Designing an antibody Fv against a Fusarium protein

The target was a fungal N-terminal domain-containing protein from Fusarium.

Target sequence: MAEALSVASSVIAVVDLSAKVFSLCLQYSREVNNAKDDIEGLRKEVAAFQNTTKELGALIYGPRGRELKASQHLVSAIEDGHSTLEKLEQRLRPSTGRKAMSRFGMRALKWPFESKEVKGTIDDLERCRGTISLALNIDQT

Starting heavy (HC) and light (LC) chains, each numbered sequentially: VH: QVQLKQSGPGLVQPSQSLSITCTVSGFSHTYYLVHWVRQSPGKGLEWLGLILTHIVENYSPAFISRLSISEDNSKSQVFFKMNSLQADDTAIYFCARTYFKSKFPLDEYWGQGTSVTVSS VL: DIVMTQSQKFMSTTVGDRVSITCKASQNIGSFLAWYQQKPGQSPKLLIYSASTRYTGVPDRFTGSGSGTDFTLTISNMQSEDLADYFCQQDYRGHLLTFGGGTKLEIK

The predicted pose of the binder on its target:
């Protein structure tokens, strides 16, 4: 069974990466006219996921952290969430080769996902967040 | 090239306060962990506390009554303040990001240290 | 508190030798141990984390081993630039860090 420190390092990376993905989603919502519902749905789930992992970070690094035991279920949820966010960040990054030049030579953002992909990604993050939330509730009681 | 640069006074009178600023540069992360550690010839290295930026602070029980750690994220600065200094608080004070996990690109860096002498 | 003990405060060595520095924890800390190198007037530099993983740029002559309570830093083919203080640090919980007292390597 993994120890709290292994999870804690992952949590810091996840919180920070969630902020980056959230900022990218905001940029797309301002610059892209299609897929607004998908962009908003993903942004909301990334924010919720970040908030839950912030709570976990506060628990681990706070005075009560020595009481936390990380289950394999919790470790897997954090690792899966991190992997999902990495893939999101990579595909959303404007510097990725998916950008197309506009007729006037300006770079244009293009939403890289089909709706089924977005829904699947939201479901994956929701599942990971649910596992983390359950662990937070058990540890607090 | 992540750098942690420290500032603060070198000579402190007994019962006064110590303030050190740790400025973090060369990185693009919003959330990161900074530890505060001091080093003295008699006691070696001692952990004083931590801040996980925007999330939580935690303090060694030995120092919690007189230590506070805070931040200003607009300037990438972490602040260390310790009250009621005595002669046995004479030490080199460090800020540090001391963790590295191979899966996560969190670099481990130490500030140059702030040498503090508490005259008696 | 988790007490970290480095029983040898000083060790004499020669260039080219193999040196082993030990560190003992007062309780099982798994592999949550780091080794640092410190030269006079400098900040500590991370050598090994997670008991046995070399930090980026650390020469492969530095090897960390052990788990639980007994840990060893080994320097093979000792170089003159390796003369320094070495200390272990536990980070079992992410806070309440504690450090070994250090081991100073000296020539001869």
């Amino acid at each position: 069974m993994a120890e709290a420190l292994s999870v804690a390092s992952s949590v810091i990376a996840v919180v920070d990466l969630s902020a980056k993905v959230f900022s990218l989603c905001l940029q797309y919502s301002r610059e892209v006219n299609n897929a607004k519902d998908d962009i908003e749905g993903l942004r909301k789930e990334v924010a919720a996921f970040q908030n839950t992992t912030k709570e976990l970070g506060a628990l681990i690094y706070g005075p009560r952290g020595r009481e936390l035991k990380a289950s394999q279920h919790l470790v897997s949820a954090i690792e899966d969430g991190h992997s999902t966010l990495e893939k999101l960040e990579q595909r959303l990054r404007p510097s990725t080769g998916r950008k197309a030049m506009s007729r006037f030579g300006m770079r244009a953002l293009k939403w890289p996902f089909e709706s089924k992909e977005v829904k699947g990604t939201i479901d994956d993050l929701e599942r990971c967040r649910g596992t983390i939330s359950l662990a937070l509730n058990i540890d607090q009681t | 090239q992540v750098q942690l640069k420290q500032s603060g006074p070198g000579l402190v009178q007994p019962s006064q306060s110590l303030s050190i600023t740790c400025t973090v540069s060369g990185f693009s992360h919003t959330y990161y962990l900074v530890h505060w550690v001091r080093q003295s010839p008699g006691k070696g290295l001692e952990w004083l506390g931590l801040i996980l930026t925007h999330i939580v602070e935690n303090y060694s029980p030995a120092f919690i009554s007189r230590l506070s750690i805070s931040e200003d994220n607009s300037k990438s600065q972490v602040f260390f303040k310790m009250n009621s200094l005595q002669a046995d608080d004479t030490a080199i004070y460090f800020c540090a990001r001391t963790y590295f996990k191979s899966k996560f690109p969190l670099d481990e860096y130490w500030g140059q240290g702030t040498s503090v002498t508490v005259s008696s | 508190d988790i007490v970290m003990t480095q029983s040898q405060k000083f060790m004499s060595t020669t260039v080219g030798d193999r040196v082993s520095i030990t560190c003992k924890a007062s309780q099982n800390i798994g592999s949550f141990l780091a080794w640092y190198q410190q030269k006079p007037g400098q900040s500590p530099k991370l050598l090994i984390y997670s008991a046995s993983t070399r930090y980026t740029g650390v020469p492969d002559r530095f090897t960390g081993s052990g788990s639980g309570t007994d840990f060893t830093l080994t320097i093979s083919n000792m170089q003159s630039e390796d003369l320094a203080d070495y200390f272990c640090q536990q980070d079992y919980r992410g806070h309440l860090l504690t450090f070994g007292g250090g081991t100073k390597l000296e020539i001869k």

All structures and binding outcomes here were computed predictions, not measurements.

Modeling of the first design suggested that HC p.Thr30Lys + LC p.His95Leu greatly loosened binding versus the starting sequence. The backbone of HC Thr30 had hydrogen-bonded to target Asp16, while LC His95 had grazed the region around target Gly62. No reliable complex emerged, so neither change could be singled out, and the starting Fv remained the parent sequence.

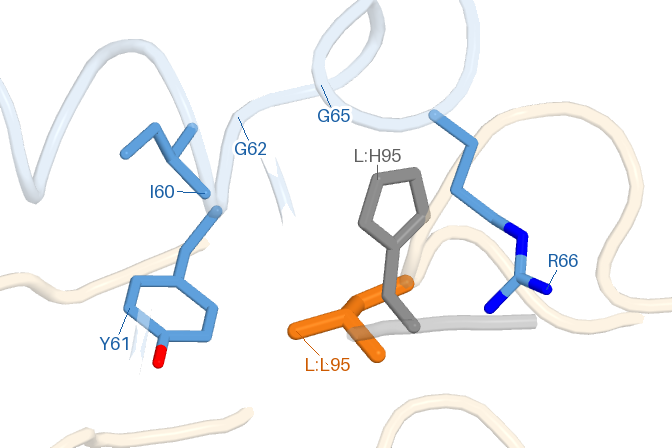
LC p.His95Leu, with the old side chain gray, the new one orange, and target Ile60, Tyr61, Gly62, Gly65 and Arg66 blue. Dashes in these pictures mark polar contacts in a single prediction; the text goes by what most predictions agree on, which may be fewer bonds.

In the HC p.Leu33Trp + HC p.Phe104Tyr + LC p.Asp91Asn design, the predicted hold on the target was far weaker. HC Leu33 had rested against target Ile12 and Tyr61, HC Phe104 against target Ala13, and LC Asp91 against target Leu5. Bulkier side chains may have crowded these contacts, but no dependable structure showed this.

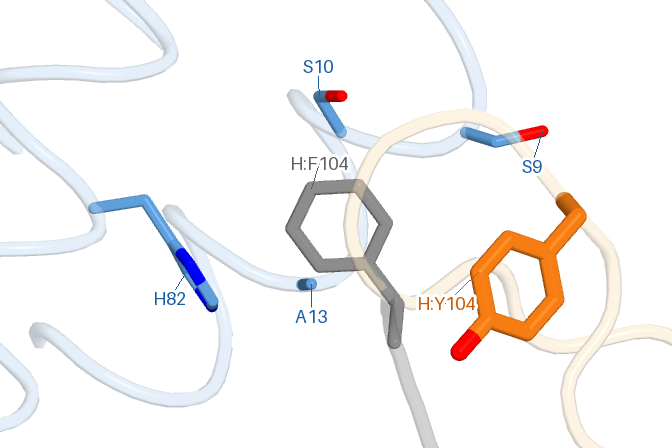
HC p.Phe104Tyr, overlaid on the parent pose, near target Ser9, Ser10, Ala13 and His82.

Next came LC p.Arg93Tyr + LC p.Gly94Asn, which sharply lowered predicted affinity. LC Arg93 had leaned on target Arg66, and LC Gly94 had brushed target Leu5 and Tyr61. The new design's placement was too uncertain to explain the loss.

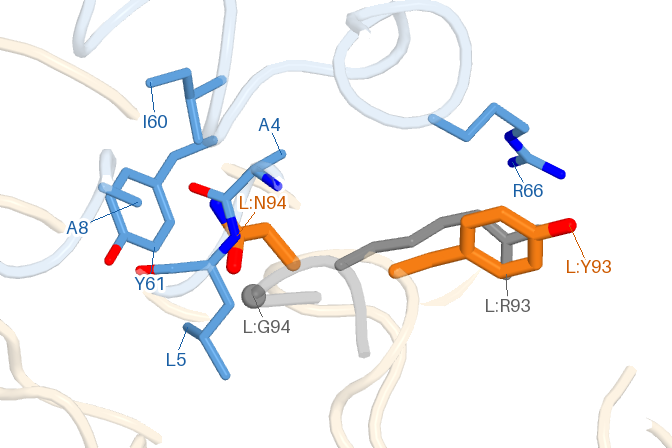
LC p.Arg93Tyr + LC p.Gly94Asn, overlaid on the parent pose, near target Leu5, Ala8, Tyr61 and Arg66.

The modeled complex suggested that HC p.Leu106Ala + LC p.Arg93Thr left binding about the same. HC position 106 made no lasting target contact with either side chain. LC Thr93 gave up target Arg66 and only skimmed target Leu5 and Ile60, while LC Phe32 lost target Glu3. Those lost contacts therefore seemed dispensable, but the parent sequence was retained.

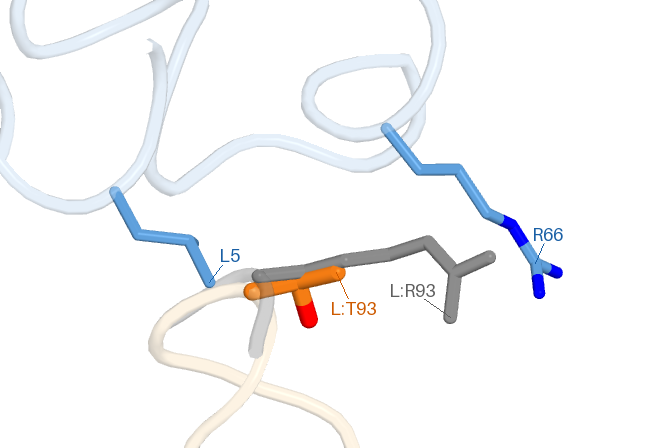
LC p.Arg93Thr with target Leu5 and Arg66.

With HC p.Ser28Ala + HC p.Asn58Arg + LC p.Asp91Tyr, the computed hold was much weaker, and the binder found no convincing position. HC Asn58 had hydrogen-bonded to the backbone of target Tyr61 and Gly62, a job that plausibly suited a short amide better than a long arginine. The other changes, beside target Lys20 and Leu5, could also have contributed.

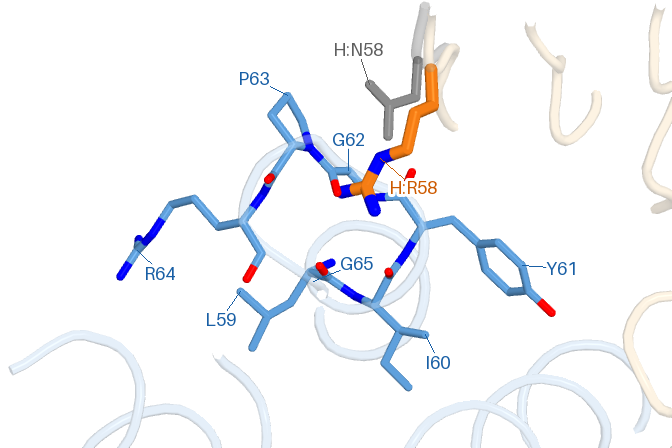
HC p.Asn58Arg, overlaid on the parent pose, beside target Leu59 through Gly65.

The next design carried HC p.Ser28Gln + HC p.Leu33Glu + LC p.Phe32Lys + LC p.Gly94Lys. Predicted affinity fell steeply, leaving no trustworthy structure. Charges replaced HC Leu33, beside target Ile12 and Tyr61, and LC Phe32, which had covered target Glu3, Leu5 and Ser6. The cost of burying charge against nonpolar groups was one possible cause.

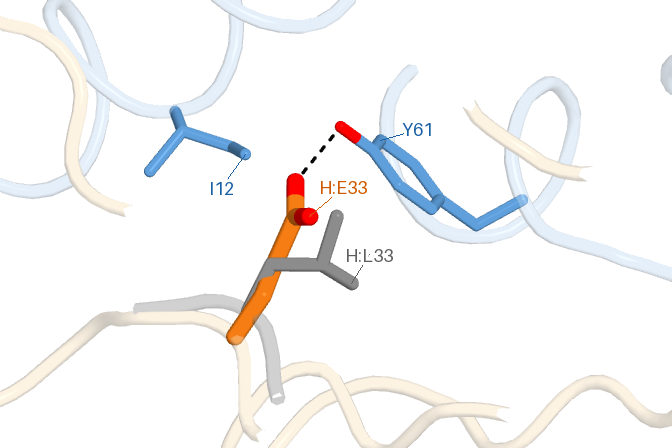
HC p.Leu33Glu with target Ile12 and Tyr61.

Modeling indicated that HC p.Tyr32Ser + HC p.Val56Phe + LC p.Phe32Tyr + LC p.Asp91Tyr greatly loosened binding. HC Val56 had fitted against target Ala58 and Tyr61, where a ring may have been too large. LC Tyr91 had now appeared in two poor designs, though never alone, and neither gave a reliable complex to inspect.

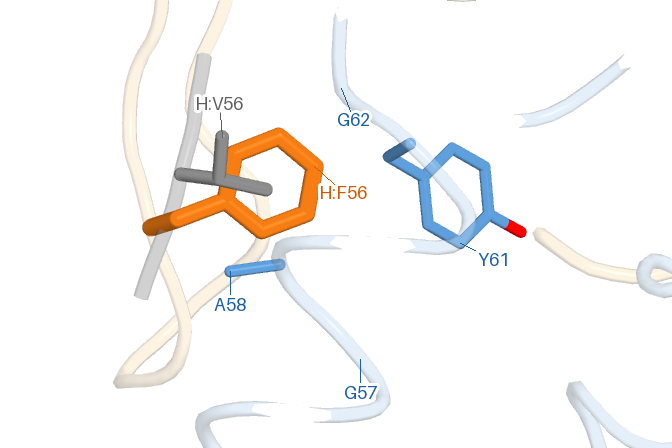
HC p.Val56Phe with target Gly57, Ala58, Tyr61 and Gly62.

In the HC p.Ile55Pro + HC p.Leu106Phe design, the expected hold was far weaker, with no settled binding mode. HC Ile55 had lain against target Lys54 and Ala58, whereas HC Leu106 had no regular partner on the target. Proline restricts the backbone and may have distorted the second HC binding loop, although the added phenylalanine could not be cleared of blame.

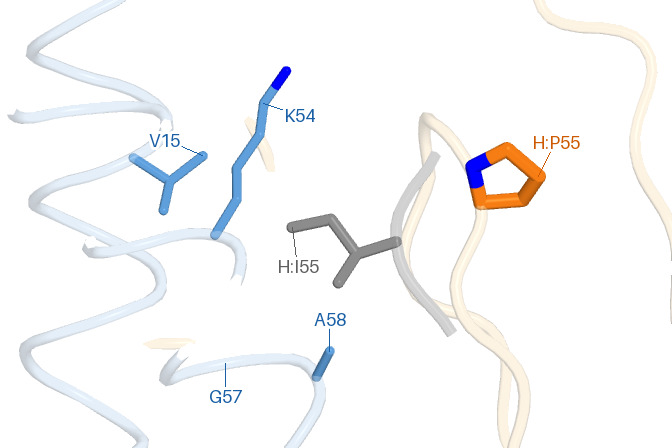
HC p.Ile55Pro, overlaid on the parent pose, near target Val15, Lys54, Gly57 and Ala58.

Then came HC p.Leu33Met + LC p.Tyr92Ser + LC p.Leu96Ile, which lowered predicted affinity severely. HC Met33 kept target Tyr61 but lost Ile12, and the binder shifted. LC Ile96 reached target Pro63, and HC Tyr31 and Ile55 gained nonpolar contacts, but HC His29 and Thr30 lost their hydrogen bonds to target Asp16. The new packing apparently could not repay these losses.

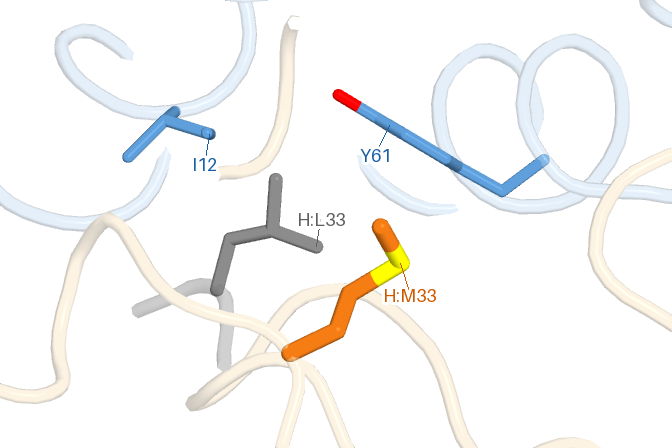
HC p.Leu33Met with target Ile12 and Tyr61.

The modeled complex suggested that LC p.Arg93Glu + LC p.His95Asn tightened binding. Where histidine had made only glancing contact, LC Asn95 sat against target Tyr61 and hydrogen-bonded to the backbone of target Gly62. LC Glu93 still met target Arg66, perhaps relieving repulsion between like charges, although no salt bridge appeared. Both changes entered the parent sequence.

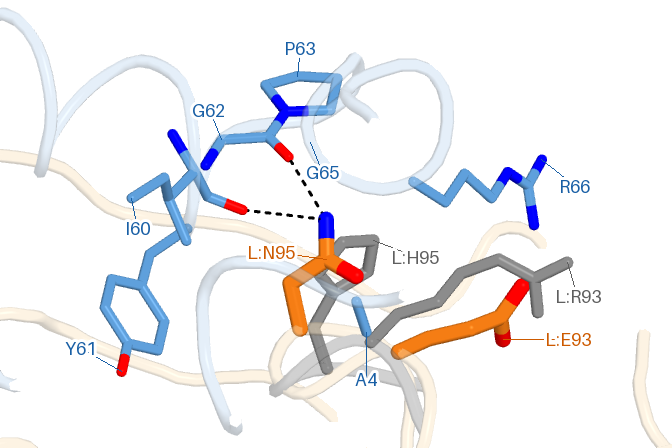
LC p.Arg93Glu + LC p.His95Asn with target Tyr61, Gly62 and Arg66.

With HC p.Leu52Phe + HC p.Tyr99Arg + HC p.Ser102Arg + LC p.Leu96Gln, the predicted hold was stronger than that of the new parent sequence. HC Phe52 kept leucine's contacts with target Ile12, Gly57 and Tyr61 and added Val15. HC Arg102 formed a salt bridge with target Glu79, whereas serine had merely grazed target Ser9. The other changes added no contacts, so fuller packing and charge pairing were the likelier causes. All four were carried forward.

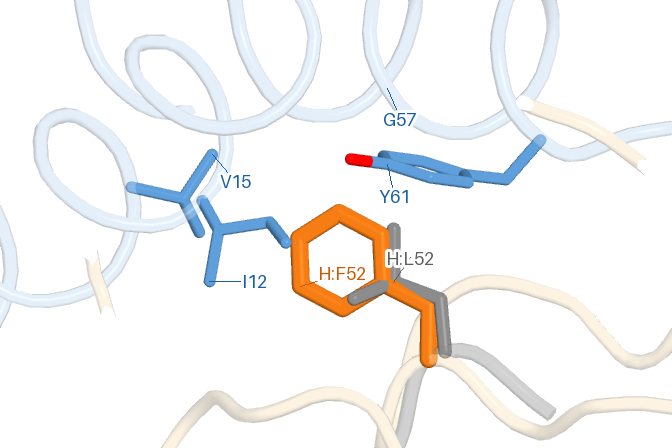
HC p.Leu52Phe with target Ile12, Val15, Gly57 and Tyr61.

The following design introduced HC p.Tyr31Trp + HC p.Leu50Ile. Computed affinity dropped far below that of the parent sequence, and no credible complex formed. HC Tyr31 had nestled among target Val15, Asp16, Ala19 and Lys54, hydrogen-bonding to that lysine, while HC Leu50 had touched target Tyr61. A larger ring lacking the hydroxyl, or isoleucine's different branching, may have spoiled the fit.

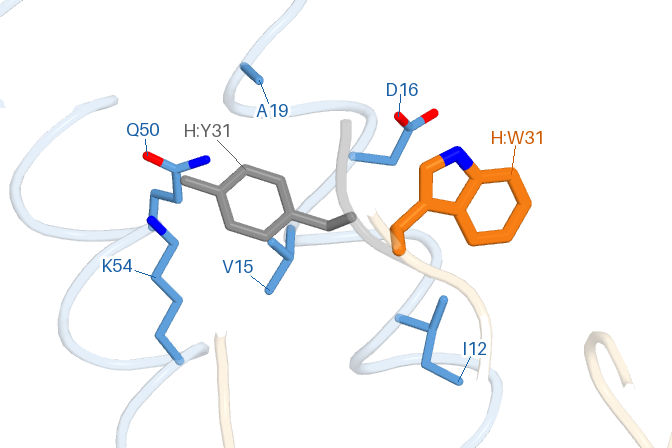
HC p.Tyr31Trp with target Val15, Asp16, Ala19, Gln50 and Lys54.

Modeling suggested that HC p.Tyr31Gln + HC p.Arg102Asn + LC p.Asp91Val greatly loosened binding. HC Gln31 retained only target Val15, HC Asn102 lost the salt bridge to target Glu79, and LC position 91 stayed marginal. The binder moved, pulling HC Leu33 off target Ile12 and HC Phe52 off target Val15 and Gly57. This again hinted that HC Tyr31 mattered, without isolating it.

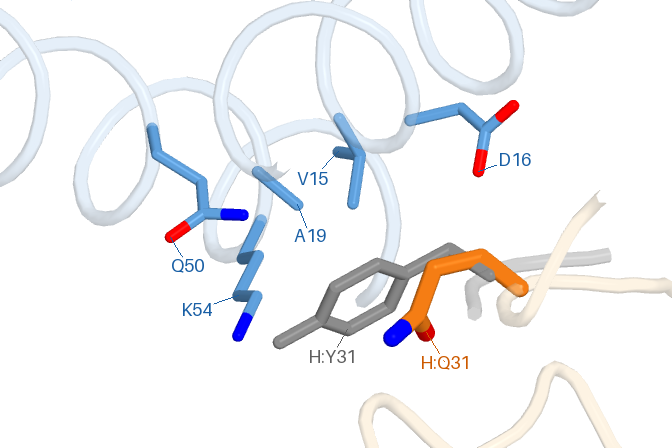
HC p.Tyr31Gln with target Val15, Asp16, Ala19, Gln50 and Lys54.

In the HC p.Ile55Val + HC p.Arg99Phe + LC p.Gly94Pro design, the predicted hold was stronger. HC Val55 preserved the contacts with target Lys54 and Ala58. HC Phe99 reached target Ile12 and Asp16, where arginine had found no steady partner, and LC Pro94 pressed against target Ala8 and Tyr61, replacing glycine's faint contacts. The binder shifted, bringing HC Phe100 onto target Ser9. Added nonpolar packing probably helped, and all three changes were kept.

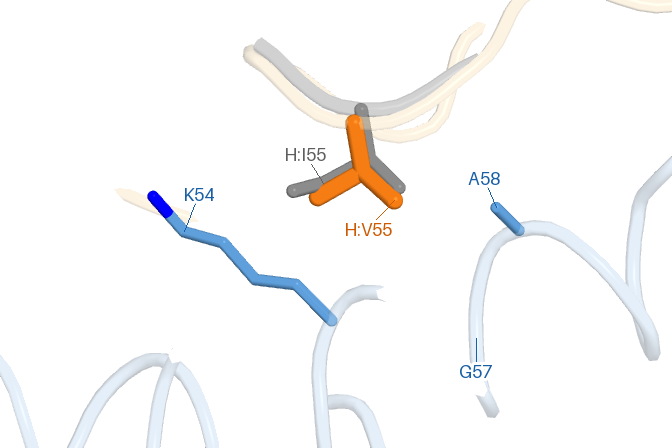
HC p.Ile55Val with target Lys54, Gly57 and Ala58.

This design was the best overall, predicted to bind far better than the start: VH: QVQLKQSGPGLVQPSQSLSITCTVSGFSHTYYLVHWVRQSPGKGLEWLGLIFTHVVENYSPAFISRLSISEDNSKSQVFFKMNSLQADDTAIYFCARTFFKRKFPLDEYWGQGTSVTVSS VL: DIVMTQSQKFMSTTVGDRVSITCKASQNIGSFLAWYQQKPGQSPKLLIYSASTRYTGVPDRFTGSGSGTDFTLTISNMQSEDLADYFCQQDYEPNQLTFGGGTKLEIK

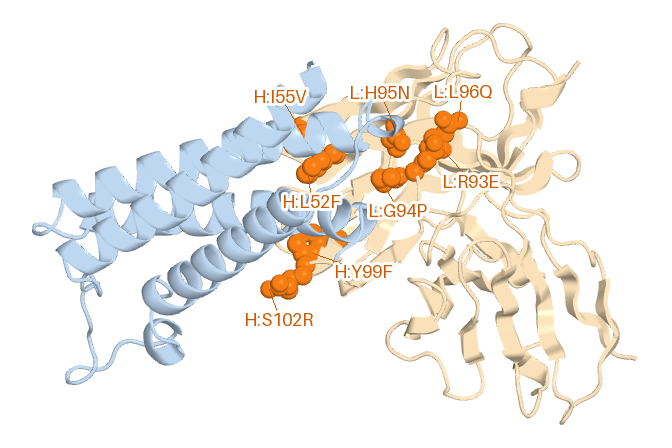
The final complex, with the target pale blue, the binder pale orange, and side chains differing from the start as orange spheres.

Overall, the predictions favored nonpolar coverage of target Ile12, Val15 and Tyr61, supplied by leucines at HC 33 and 50, phenylalanines at HC 52, 99 and 100, and proline at LC 94. Compact valines at HC 55 and 56 suited target Ala58. Around this core they favored polar anchors: HC His29, Thr30 and Tyr31 at target Asp16, the same tyrosine at target Gln50 and Lys54, asparagines at HC 58 and LC 95 for the backbone of target Gly62, and LC Glu93 and Gln96 beside target Arg66. HC Arg102 finished against target His82, with backbone hydrogen bonds involving target Ser9 and Ser10, so its earlier salt bridge appeared optional.

Since changes always came in groups, the warnings were tentative. The predictions disfavored designs that replaced HC Tyr31, Leu33 or Asn58 or LC Asp91, put proline at HC 55 or a ring at HC 56, or pulled the binder away from target Asp16.